Shaping a minibinder for a MoaD/ThiS family protein

How can a small helical protein cover a surface that mixes oily side chains with charged ones? This site, on a MoaD/ThiS family protein from Bacteroidota, sets phenylalanines, methionines and prolines among arginines, acids and serines. Burying the nonpolar groups is favorable, but polar groups that lose their water need new partners.

Target sequence: MKIQIRTFGPLTDHLTDTELEYSGEPTIAALRRFLLEQYPAIKPVYFRMALGSRMADDGEEIMDGDEVSLMPPFSGG

Starting binder, 80 residues: NSGYYSARDIKFMLEVLRNFVDDVKNGKKKMTKQDVEDDDFRIAALEAHAGLLSKKENKEVKKLKKEYLKLKKEYLKKLQ

Modelled complex:
């Protein structure tokens, strides 16, 4: 499936907005693991994920053409 | 460094807050502890970066903050 990835804040130093070809399990949790494996440089930056403009839980399903935003946590300033 | 959050980032955070408040008010979503943590931060970020928003957008942030705080108060009461 094709997923539109958007990155925010410090993540933009390591991964810019891109279209991802994804064939793994159709969940936010599995997509997170895939992204961390594919782009190891983002591992130090913990992030939450949004589907469209709504925050998504780890078990939420993703579908072909979904837009997923990688949003750093509010752990810092 | 002030360059980490662009106007695009801040405007997206405003959109996320708007959708969250609307969804909770309309019964489409129930507020959770994680939502409180996310939205407390998001509001702080919106206020800290008010210079990246228009006057109209900043008025919306103030309105959404008021609505959010009412929803948060109701949520916290239910935990007692």

All structures and binding effects here come from computer models of the interface, not from measurements. Each mutant is built from and compared with the reference, the best design so far, which changes only where stated. Mutations are always in the binder.

1. D23Q neutralizes a helix 1 aspartate that forms a salt bridge with target Arg54, and E37D shortens a helix 2 glutamate with no steady target contact. Is the effect on affinity enhancing, neutral or detrimental? Prediction: Detrimental. The mutant has no reliable modelled placement on the target. Losing the charge pair is the likely cause, though E37D may contribute.

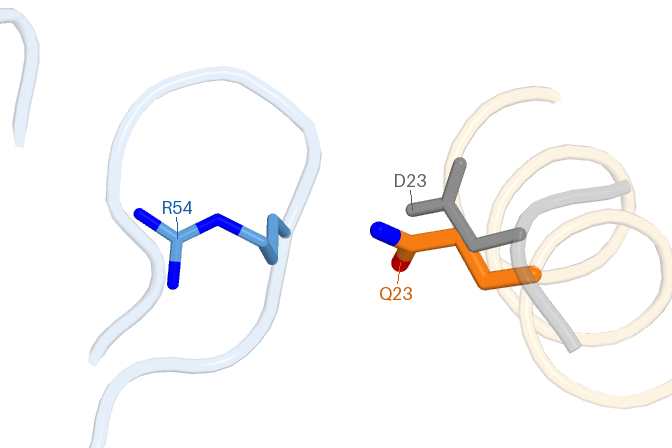
D23Q beside target Arg54, with the old side chain gray, the new one orange and the target residue blue. Dashes in these pictures mark polar contacts in a single prediction; the discussion ignores those that don't recur across predictions.

2. Binder Arg42, in helix 2, rests against target Met55. Does R42K make the binder less effective? Prediction: No, about equally effective. Lysine only grazes target Met55 and Met71. Hydrogen bonds gained elsewhere, to target Tyr46 and the backbone of Ser53 and Met55, may offset the looser packing.

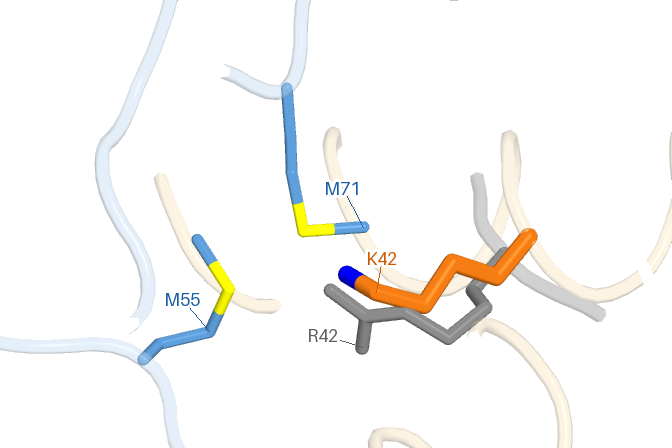
R42K with target Met55 and Met71.

3. D23S puts a small, neutral side chain in place of the helix 1 partner of target Arg54. Is binding up, down or flat? Prediction: Down. No dependable bound arrangement emerges. This time the mutation stands alone, which suggests that the salt bridge helps position the binder.

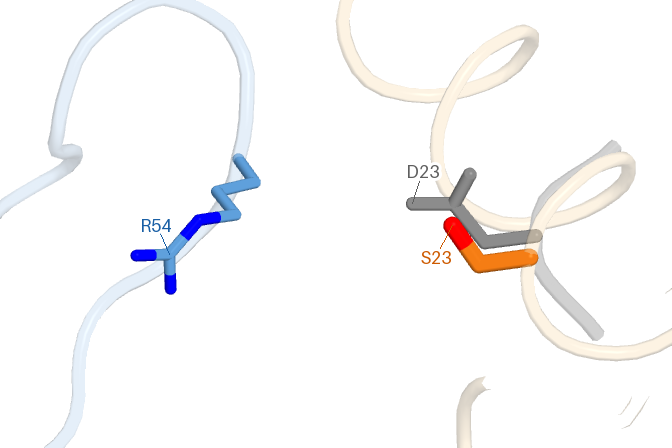
D23S with target Arg54.

4. In helix 1, binder Met13 brushes target Met71, and binder Glu15 lies against target Ser53. True or false: M13V with E15G weakens binding? Prediction: True. Val13 still brushes its neighbor, Gly15 hardly reaches the serine, and binder Tyr5 leaves target Gly9. Both new residues favor helices less than the old ones, so either could be responsible.

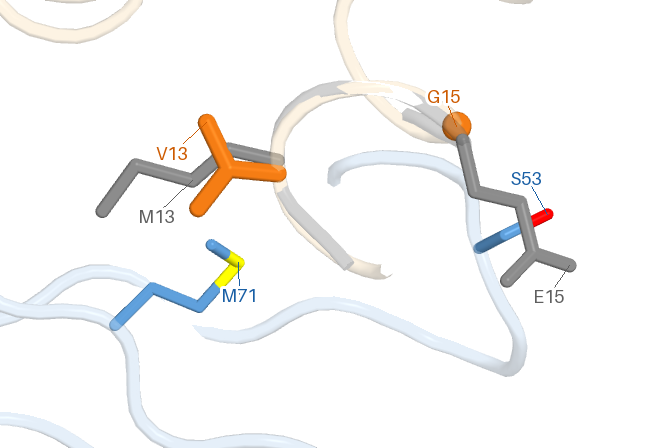
E15G and M13V with target Ser53 and Met71.

5. Binder Ile10, in helix 1, has no lasting contact with the target. Is I10M enhancing, neutral or detrimental for affinity? Prediction: Enhancing, and this mutant becomes the reference. Met10 finds no steady partner either, so the contacts do not explain the gain.

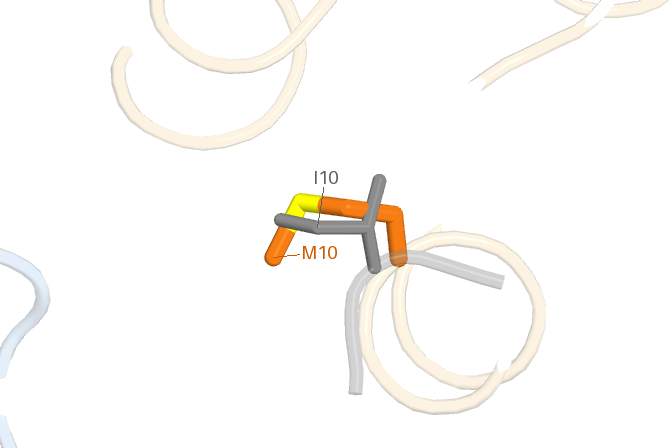
I10M, with no target residue near enough to draw.

6. Binder Phe41, in helix 2, lightly touches target Phe74. Does F41L leave the binder less effective? Prediction: No, it binds about as well. Leucine skims target Pro73 and Phe74, suggesting that an aromatic ring adds little here.

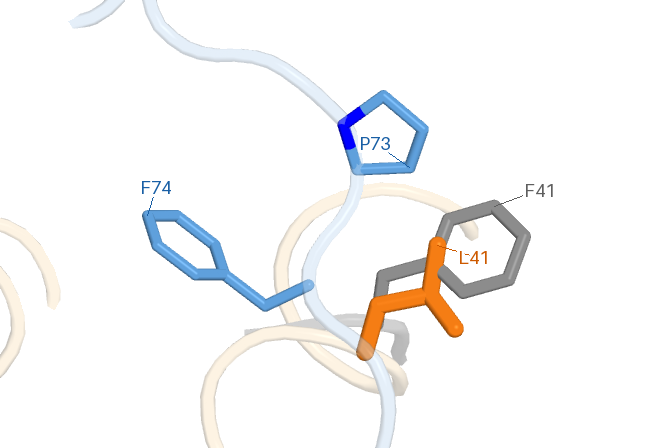
F41L with target Pro73 and Phe74.

7. R8E reverses the charge of a helix 1 arginine that pairs with target Asp17 but sits near the similarly charged target Arg6. Q34D replaces a helix 2 glutamine lying against target Arg48. Up, down or flat for binding? Prediction: Flat. Glu8 pairs with target Arg6, which binder Phe12 now also touches. Target Arg48 gains a backbone hydrogen bond involving binder Asp34 and a salt bridge with binder Asp35. These gains may simply balance the contacts given up.

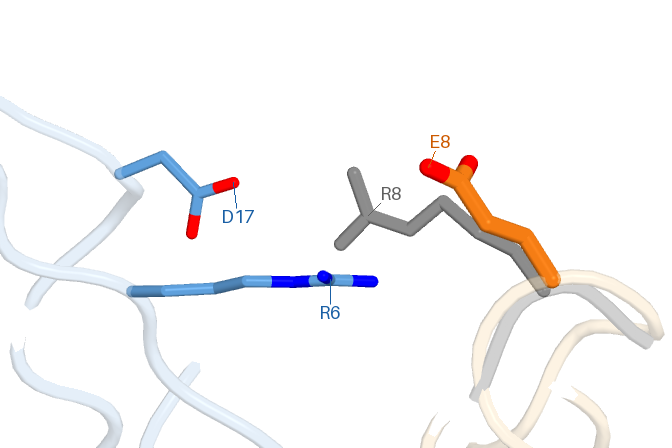
R8E with target Arg6 and Asp17.

8. K30E changes a loop lysine with no steady target partner, and A45G removes a helix 2 methyl group resting on target Phe74. True or false: the pair weakens binding? Prediction: False, binding strengthens, and both mutations join I10M in the reference. Glu30 remains unpartnered, while Gly45 grazes target Phe74 and Gly76. Binder Met10 now meets target Phe74, and binder Met13 settles against target Phe8 and Met71. Removing the methyl may let the methionines sit closer, but neither mutation is tested alone.

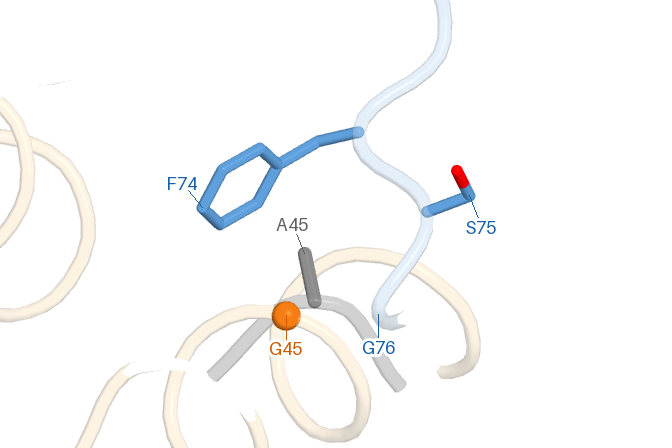
A45G with target Phe74, Ser75 and Gly76.

9. Binder Phe12, in helix 1, nestles among target Arg6, Phe8, Gly52, Ser53, Ser69 and Met71. Would F12Q be enhancing, neutral or detrimental? Prediction: Strongly detrimental to affinity. The mutant cannot be placed with confidence. A flexible, polar amide probably cannot replace the broad nonpolar ring that fills this patch.

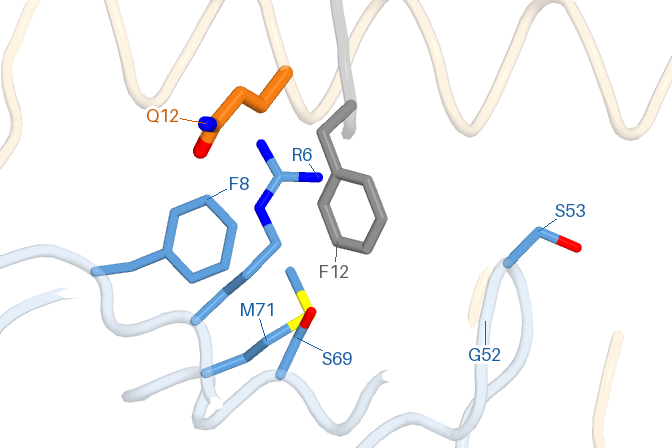
F12Q with target Arg6, Phe8, Gly52, Ser53, Ser69 and Met71.

10. E15D shortens the helix 1 side chain against target Ser53, and D38R reverses a helix 2 charge paired with target Arg48. Is the binder less effective? Prediction: Yes, far less. Its position on the target becomes uncertain. Repulsion between the arginines is a plausible cause, although E15D may share the blame.

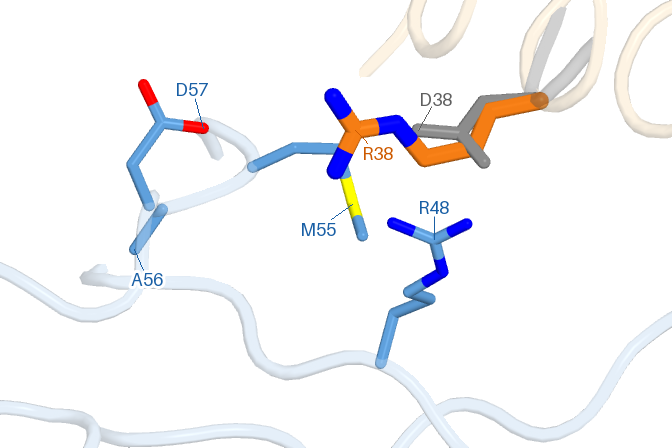
D38R with target Arg48, Met55, Ala56 and Asp57.

11. Y5L replaces a loop tyrosine lying on target Gly9 and Phe74, while D23Y removes the helix 1 acid facing target Arg54. Does binding go up, go down or stay flat? Prediction: Sharply down. No convincing complex forms in the model. The loss fits the earlier Asp23 mutants, and removing the loop's ring may add to it.

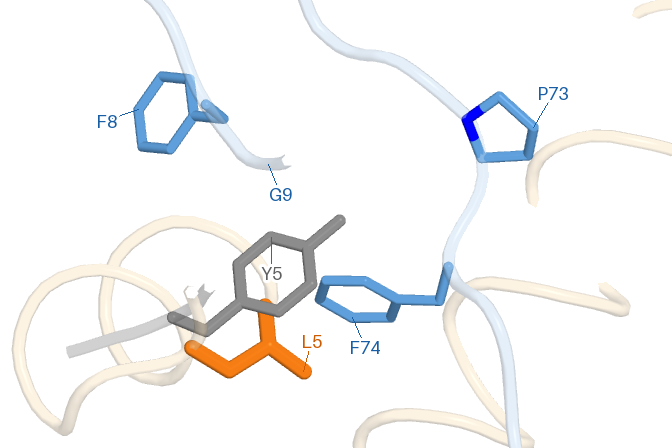
Y5L with target Phe8, Gly9, Pro73 and Phe74.

12. In helix 1, binder Asp9 leans on target Phe8, and binder Asp23 pairs with target Arg54. True or false: D9S with D23N makes a weaker binder? Prediction: True, much weaker. The bound geometry is too uncertain to read. Asparagine keeps aspartate's shape without its charge, again pointing to the salt bridge, though the share of D9S is unknown.

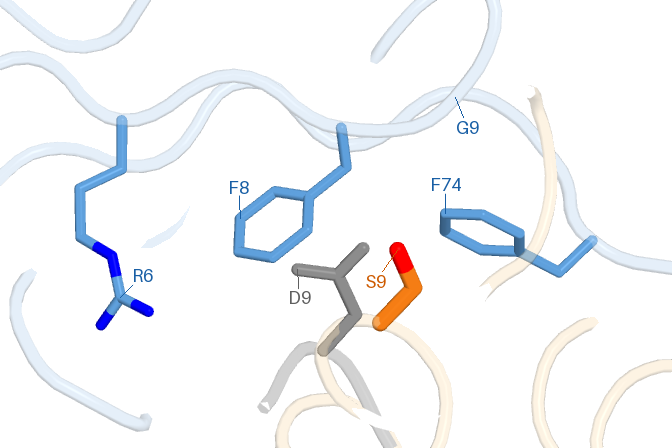
D9S with target Arg6, Phe8, Gly9 and Phe74.

13. M13V shortens the helix 1 methionine that now spans target Phe8, Met71 and Phe74. E74K reverses a charge in the binder's helix 3 that has no regular target contact. Enhancing, neutral or detrimental for affinity? Prediction: Detrimental. Val13 retains only target Phe74, and Lys74 finds no partner. Valine's short reach probably outweighs new contacts from binder Tyr4 to target Asp13 and binder Asp9 to target Arg6, although E74K could also matter.

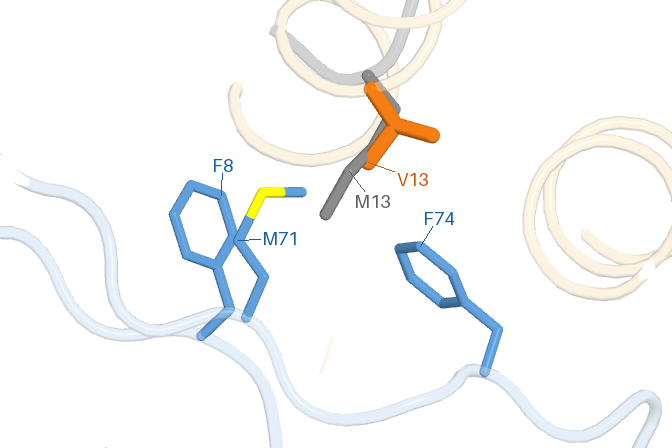
M13V with target Phe8, Met71 and Phe74.

14. Binder Tyr4, in the opening loop, lies on target Gly9 and Pro10 and hydrogen-bonds to target Asp13. Binder Phe41, in helix 2, now rests on target Ser75. Do Y4R and F41D make the binder less effective? Prediction: No, more effective, and both enter the reference. Arg4 keeps the packing and forms a salt bridge with target Asp13. Asp41 fits against target Pro73 and Phe74, hydrogen-bonding to the backbone of Phe74 and Ser75 and to the Ser75 side chain. Both appear to suit the nearby polar groups, so the credit cannot be divided.

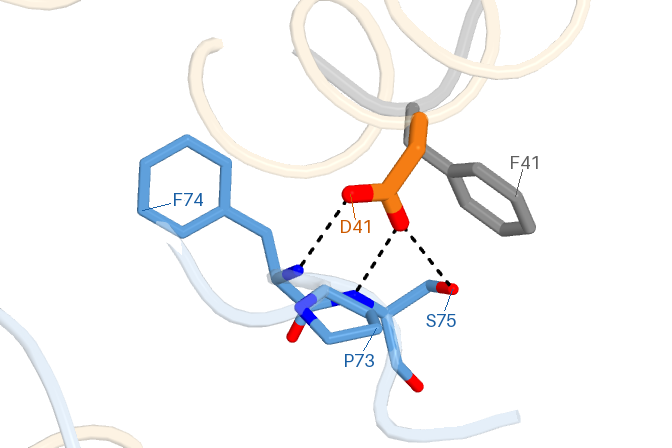
F41D with target Pro73, Phe74 and Ser75.

15. E15D trims the helix 1 glutamate on target Ser53, and R42Y replaces the helix 2 arginine on target Met55. Is binding up, down or flat? Prediction: Far down. Asp15 scarcely reaches the serine, and binder Met13 loses target Phe8. Tyr42 covers target Met55 and Met71, and other binder residues gain contacts with target Tyr46, Arg48 and Met71. Poorer helix 1 packing may outweigh these additions, but the contacts do not clearly explain so large a drop.

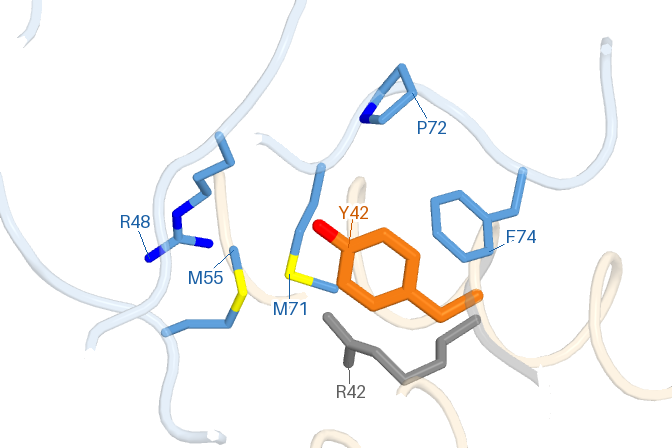
R42Y with target Arg48, Met55, Met71, Pro72 and Phe74.

16. In helix 1, binder Asp9 touches target Phe8, and binder Met13 reaches target Phe8, Met71 and Phe74. True or false: D9I with M13V weakens binding? Prediction: True, by a wide margin. Ile9 stays on target Phe8, but Val13 keeps only target Phe74. Binder Tyr5 loses target Gly9, and binder Phe12 loses target Gly52, despite gains elsewhere at target Tyr46, Arg48 and Met71. Valine again seems too short, and two beta-branched residues a turn apart may strain the helix.

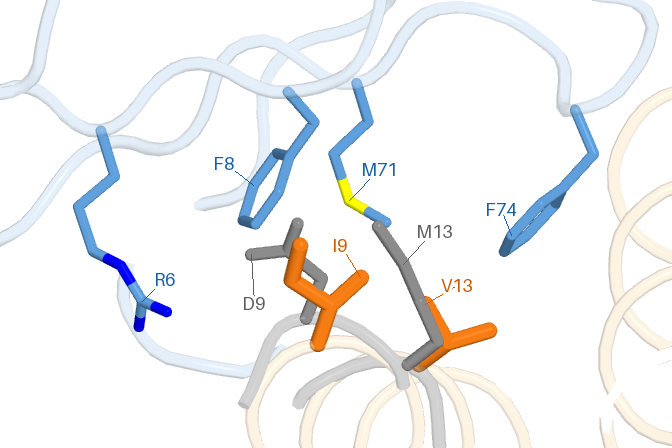
M13V and D9I with target Arg6, Phe8, Met71 and Phe74.

17. Y5F takes the hydroxyl from the loop tyrosine on target Gly9 and Phe74. R8N neutralizes the helix 1 arginine near target Arg6 and paired with target Asp17. Is the effect on affinity enhancing, neutral or detrimental? Prediction: Neutral. Phe5 keeps the ring's contacts and adds target Phe8, while Asn8 just brushes target Arg6. Losing an attraction along with a repulsion may roughly cancel out.

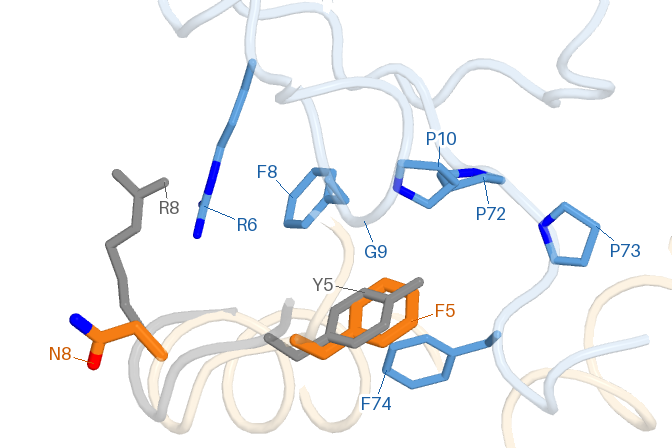
Y5F and R8N with target residues including Arg6, Phe8, Gly9 and Phe74.

18. Binder Ser6, in the opening loop, makes no consistent target contact. Does S6T render the binder less effective? Prediction: No, about equally effective. Threonine also lacks a partner, so its extra methyl probably has little to act on.

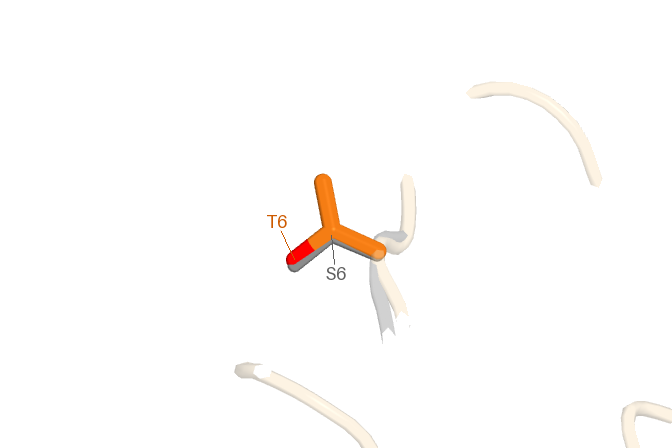
S6T, with no target residue close enough to show.

The best design is mutant 14, which carries Y4R, I10M, K30E, F41D and A45G. It is predicted to bind far better than the starting binder, and its interface is modelled with confidence.

Final sequence: NSGRYSARDMKFMLEVLRNFVDDVKNGKKEMTKQDVEDDDDRIAGLEAHAGLLSKKENKEVKKLKKEYLKLKKEYLKKLQ

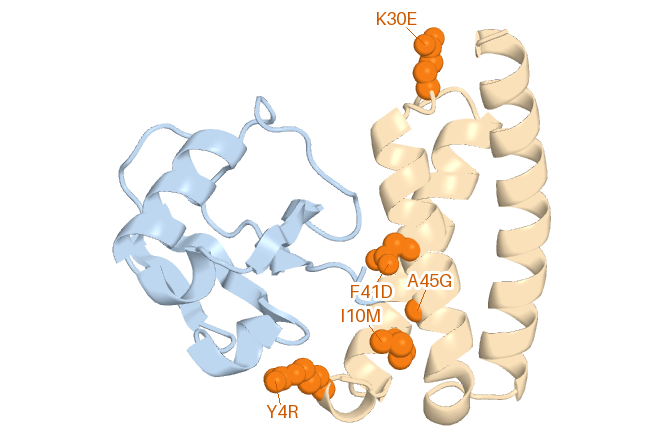
The final complex, with the target pale blue, the binder pale orange and side chains that differ from the start as orange spheres.

What does this target want from a binder? At the center, the predictions favor large nonpolar side chains on helix 1. Binder Phe12 covers the patch around target Phe8 and Met71, binder Met13 reaches those residues and target Phe74, and binder Met10 also meets Phe74. Nearby, either tyrosine or phenylalanine appears to serve at binder position 5.

Around that center, they favor matched polar partners: binder Asp23 for target Arg54, binder Asp38 for target Arg48, binder Arg4 for target Asp13, and binder Asp41 for the target loop at Phe74 and Ser75. Glycine at binder position 45 may allow a closer fit. Of these choices, only Asp23 is tested in isolation.

The predictions argue against removing the charge at binder position 23 or putting a polar amide at 12. On the less direct evidence of paired mutations, they also disfavor valine at 13, a shorter side chain at 15, a positive charge at 38 and possibly replacing Asp9.